Scientist: How does a small helical binder grip a surface where greasy strand residues lie among charged and polar ones? The target is B9 domain-containing protein 2.

Target sequence: MAEVHVIGQILDAEEFSDTSLFCKWLMKVGGGWKVVEGEISGQTQTDTSSLSKTYFCHPIDVHLSTKTIQNWPKIHLEVWHLDNYDRQEIRGYGTTFIPSTPGSHLVKCLIWKPQGSTKDEIMQKFLGGGIQLKSLSTLDNPLDLMKLHTVSMGIVNLRLNIILRHFDKFGITC

Starting minibinder: MDDIWELADQFGDLAEELERAGQDDQADFVIRTYRRAMVRAIRSGPGNPETIRFWREILEELQRRFAPDIARRRQ

Colleague: It has to cover the nonpolar patches while giving the polar groups partners. Every structure and outcome here is a model's prediction, with no binding measurements behind it.

Scientist: What about D9N? In the binder's first helix, D9 hydrogen-bonds to target N161 and to the side chain and backbone of target S104.

Colleague: That candidate scores far below the start. N9 keeps the backbone and N161 bonds but loses the serine side chain. The similarly sized amide may lack a charge this site needs.

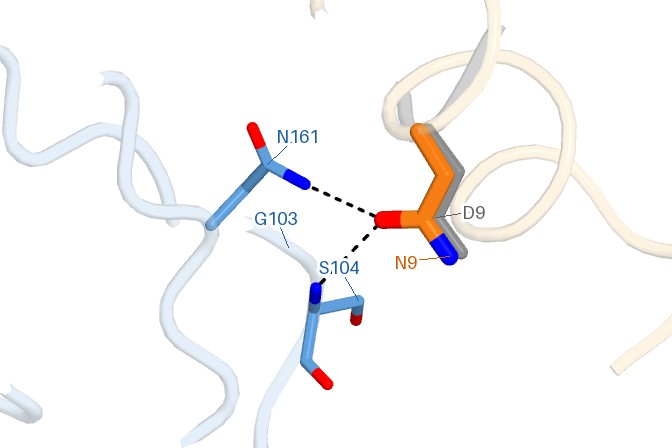
D9N beside target G103, S104 and N161, with the old side chain gray, the new one orange and target residues blue. Dashes in these pictures mark polar contacts in a single prediction; the text counts only contacts that most of the models share.

Scientist: And Y34H, V39M and A71E together? In helix two, Y34 lies against target I7, I163 and N161, hydrogen-bonding to the last, and V39 touches target D61. A71, in helix three, has no lasting contact.

Colleague: This scores above the start and becomes the incumbent. H34 keeps the isoleucine contacts and hydrogen bond, M39 still meets D61, and E71 stays clear, while binder R43 leaves target P59. The contacts don't explain the gain, and no swap is isolated.

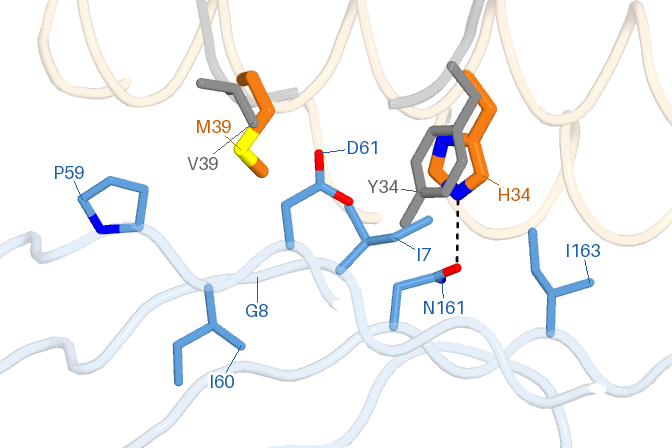
Y34H and V39M with target I7, D61, N161 and I163.

Scientist: G12Q? That helix-one glycine just grazes target I163.

Colleague: It scores far below the incumbent, with no reliable placement on the target. Perhaps the helix passes too close there to fit glutamine.

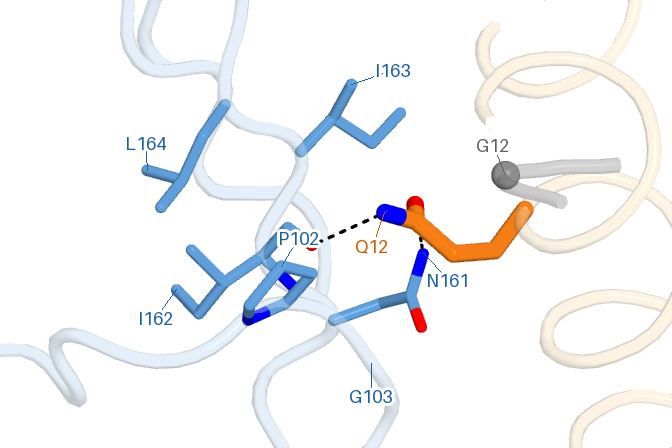
G12Q near target N161, I162 and I163.

Scientist: Suppose W5E accompanies the reversions H34Y and M39V. W5, in helix one, covers target G8, Q9, S104, R159 and N161. H34 meets I7, I163 and N161, and M39 meets D61.

Colleague: The candidate scores well below the incumbent, and its position is uncertain. Since Y34 and V39 are compatible with the starting complex, I suspect the loss of tryptophan's broad ring, though it isn't tested alone.

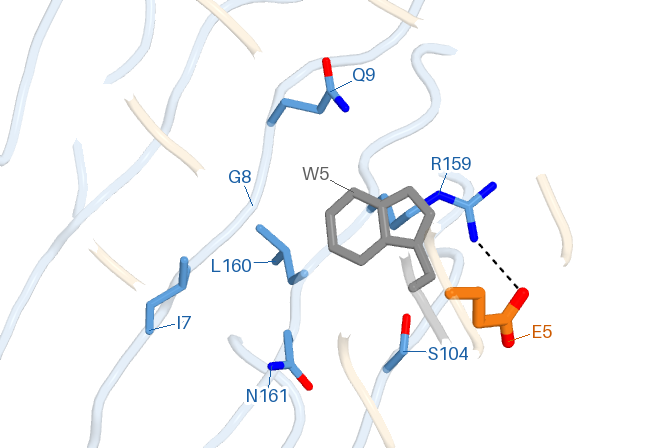
W5E with target G8, Q9, S104, R159 and N161.

Scientist: What does I42V do? I42, in helix two, rests on target G8, Q9 and P59.

Colleague: It scores far below the incumbent. Valine no longer reaches G8, and binder W5, H34 and M39 also shed contacts. The missing carbon may help seat the whole helix pair.

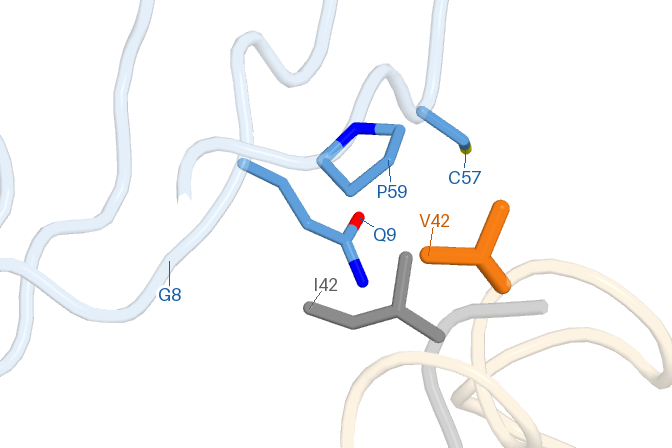
I42V with target G8, Q9 and P59.

Scientist: Take A8N, D9T and E19I, all in helix one. A8 touches target N161, and D9 bonds to S104 and N161. E19 forms a salt bridge with target R165 and bonds to the H166 backbone, near the like-charged D168.

Colleague: Together they score below the incumbent. N8 makes a backbone hydrogen bond with N161, T9 bonds only to S104, and I19 merely leans on R165. Binder E16 picks up target P102 and L164, but the lost polar pairings may outweigh that.

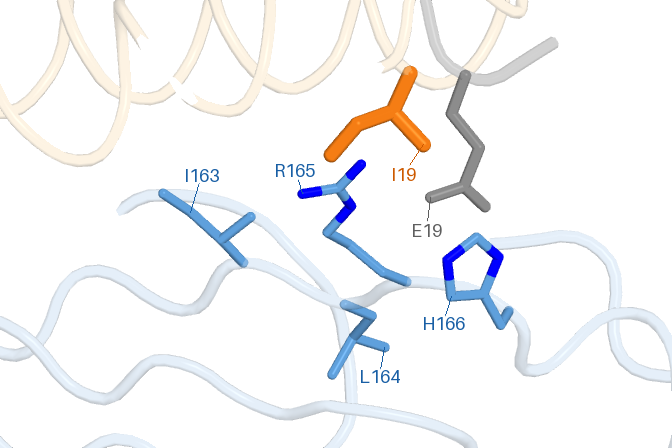
E19I with target R165 and H166.

Scientist: How about E19R, D24N and I31V? E19 and helix two's D24 both pair with target R165, while I31 lies on H5, I163 and R165.

Colleague: The result scores far below the incumbent, without a trustworthy pose. Removing these acids and putting a positive charge beside R165 plausibly turns attraction into repulsion.

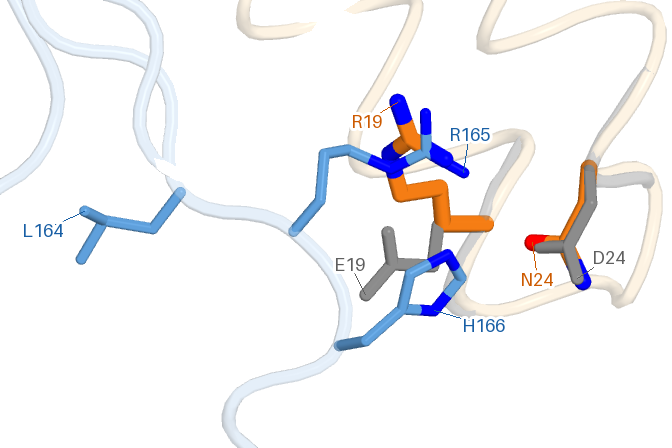
E19R and D24N overlaid on the incumbent's pose, near target R165 and H166.

Scientist: D28Y alone? D28, in helix two, also forms a salt bridge with target R165.

Colleague: It scores far below the incumbent, and no convincing complex emerges. Tyrosine cannot supply the countercharge, and its bulk may add to the trouble.

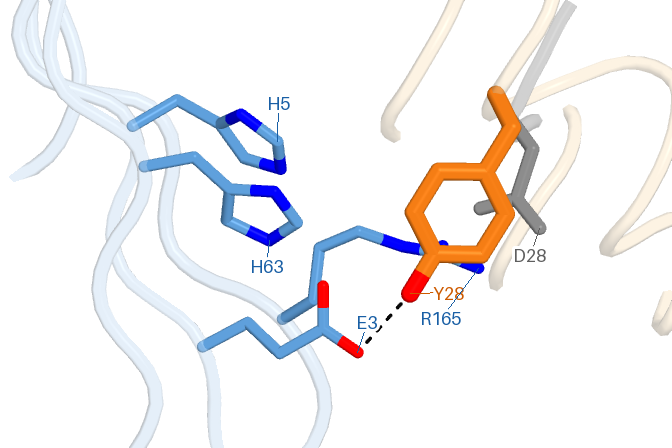
D28Y among target E3, H5, H63 and R165.

Scientist: Then D9L, D28A and H34F? The old residues make polar links to target S104, R165 and N161.

Colleague: That combination scores far below the incumbent, with the docking unresolved. None of the new side chains can hydrogen-bond, which probably leaves target groups unpartnered, but the blame can't be divided.

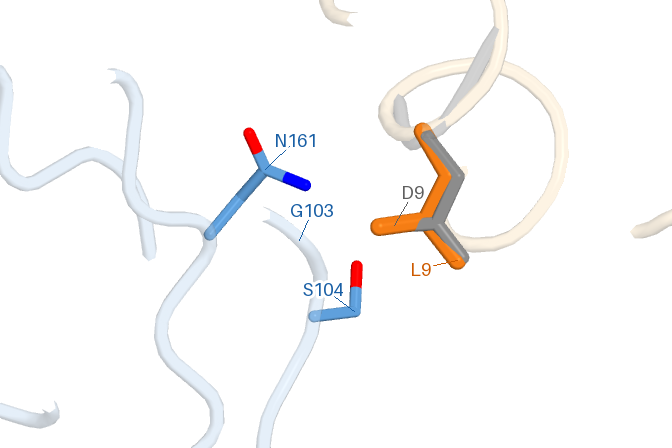
D9L overlaid on the incumbent's pose, beside target G103, S104 and N161.

Scientist: Consider E19D, D24T and I31V. All the old residues touch target R165, the acids through salt bridges.

Colleague: It scores about level with the incumbent, which stays. D19 keeps its salt bridge, T24 makes a backbone hydrogen bond with R165, and V31 still covers H5 and I163. Binder W5 adds target L160. Keeping acids at 19 and 28 may suffice.

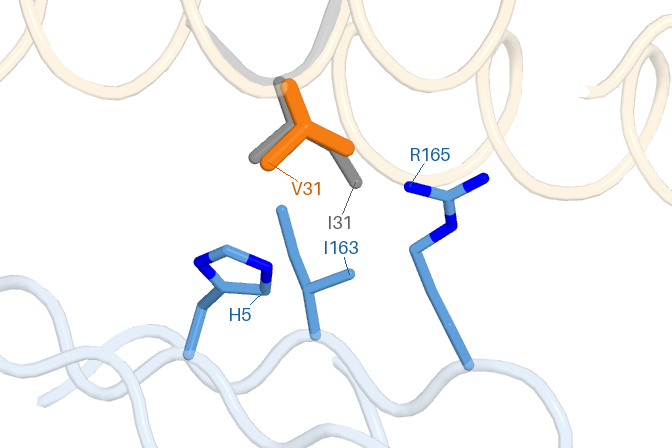
I31V with target H5, I163 and R165.

Scientist: What of E19L, A27L and R35T? E19 pairs with target R165, which helix two's A27 only brushes. R35 lies across target I7 and bridges to E37 and D61.

Colleague: This scores far below the incumbent and has no dependable pose. Salt bridges are likely lost on both sides of the patch, and L27 might crowd R165.

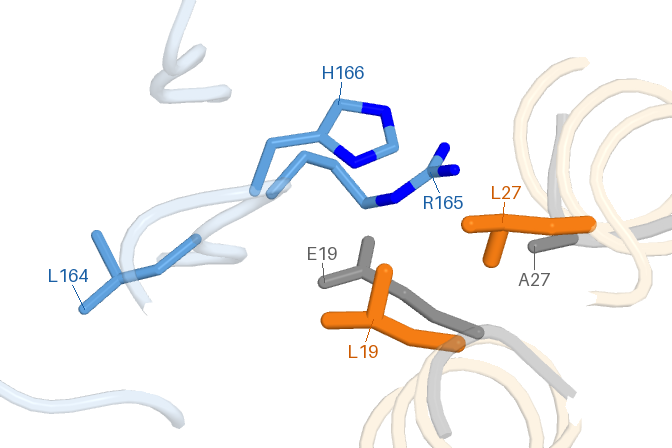
E19L and A27L overlaid on the incumbent's pose, near target R165 and H166.

Scientist: And E19H, H34S and I42E? E19 holds target R165, H34 meets I7, I163 and N161, and I42 sits on G8, Q9 and P59.

Colleague: The candidate scores well below the incumbent, and the model can't place it confidently. Losing an acid, shrinking a ring and charging a packing position could each contribute.

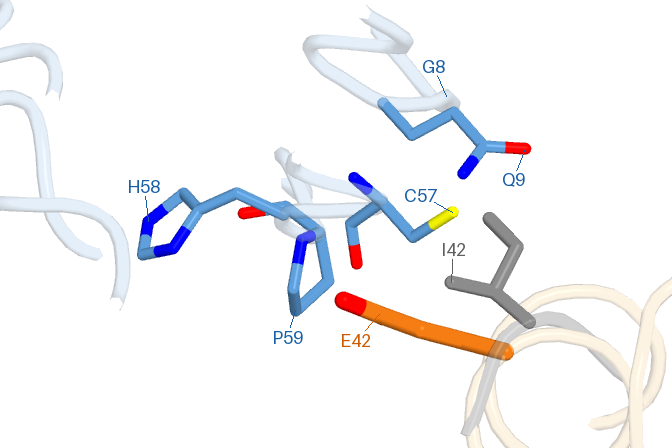
I42E overlaid on the incumbent's pose, with target G8, Q9 and P59.

Scientist: E19V, I31V and R35A? E19 and I31 flank target R165, and R35 pairs with E37 and D61.

Colleague: They score far below the incumbent, with no settled pose. V31 also appears in the level-scoring candidate, so the missing charges at 19 and 35 are likelier causes.

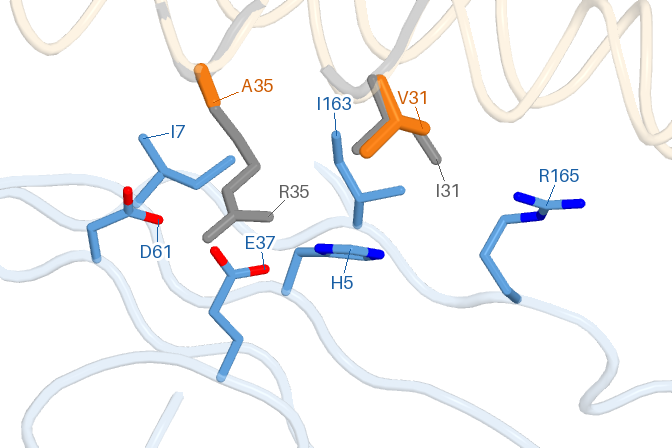
R35A and I31V overlaid on the incumbent's pose, with target H5, I7, E37, D61 and I163.

Scientist: What about E16F? In the incumbent, this helix-one glutamate has no persistent target contact.

Colleague: It scores above the incumbent and replaces it. F16 settles against target C174, the chain's last residue, although binder H34 loses I163. The ring probably adds useful nonpolar contact at the interface's edge.

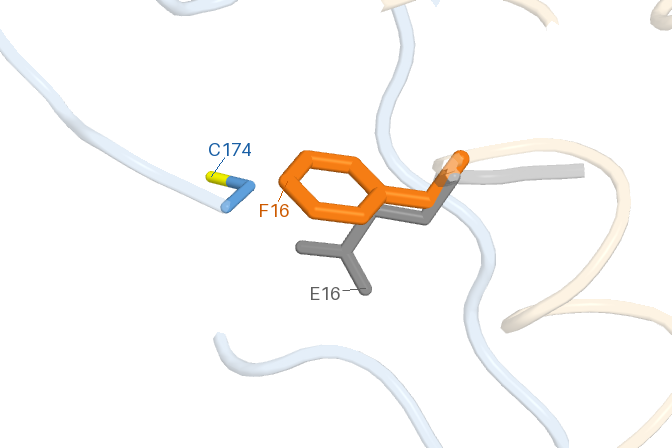
E16F with target C174.

Scientist: And D9T by itself, where the aspartate bonds to target S104 and N161?

Colleague: It scores below the new incumbent. T9 touches G103 and keeps the S104 backbone bond, but loses the other hydrogen bonds, while binder W5 slips from S104 and N161. The carboxylate seems to matter, though the contacts don't explain why asparagine costs more.

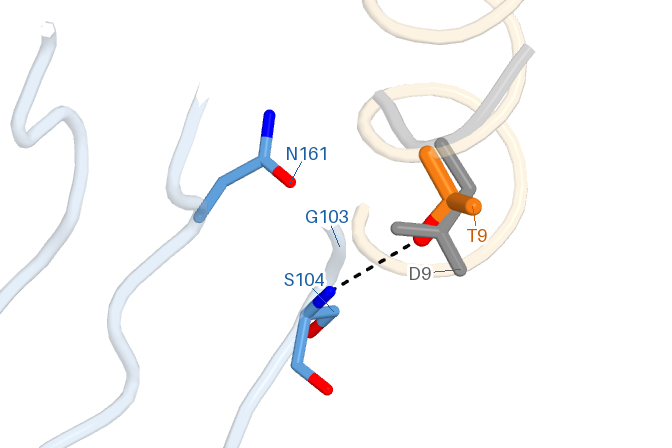
D9T beside target G103, S104 and N161.

Scientist: Which design comes out best?

Colleague: The one carrying E16F, Y34H, V39M and A71E. It scores far above the start, with a confidently predicted interface.

Final sequence: MDDIWELADQFGDLAFELERAGQDDQADFVIRTHRRAMMRAIRSGPGNPETIRFWREILEELQRRFAPDIERRRQ

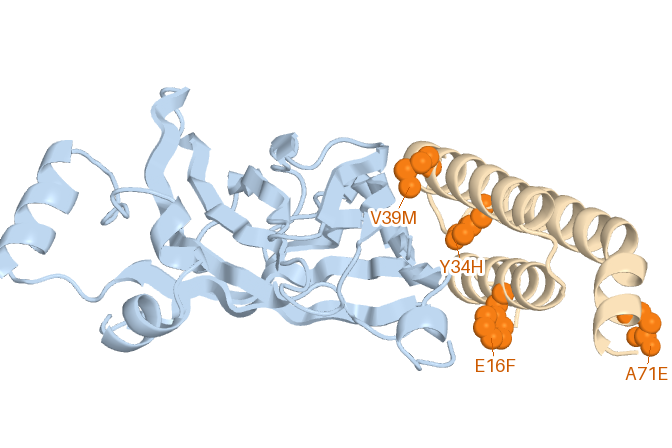
The final complex, with the target pale blue, the binder pale orange and side chains changed from the start as orange spheres.

Scientist: So what does this target want?

Colleague: The predictions favor aspartate at binder position 9 for target S104 and N161, acids at 19 and 28 for target R165, and isoleucine at 42 against target G8 and Q9. Phenylalanine at 16 adds contact with target C174. On evidence from combined swaps only, they also favor a broad aromatic at 5, arginine at 35 for target E37 and D61, and histidine at 34 alongside methionine at 39. Positions 24 and 31 appear more forgiving. Avoid glutamine's bulk in place of G12, shortening I42, or stripping the binder's salt-bridging charges wholesale.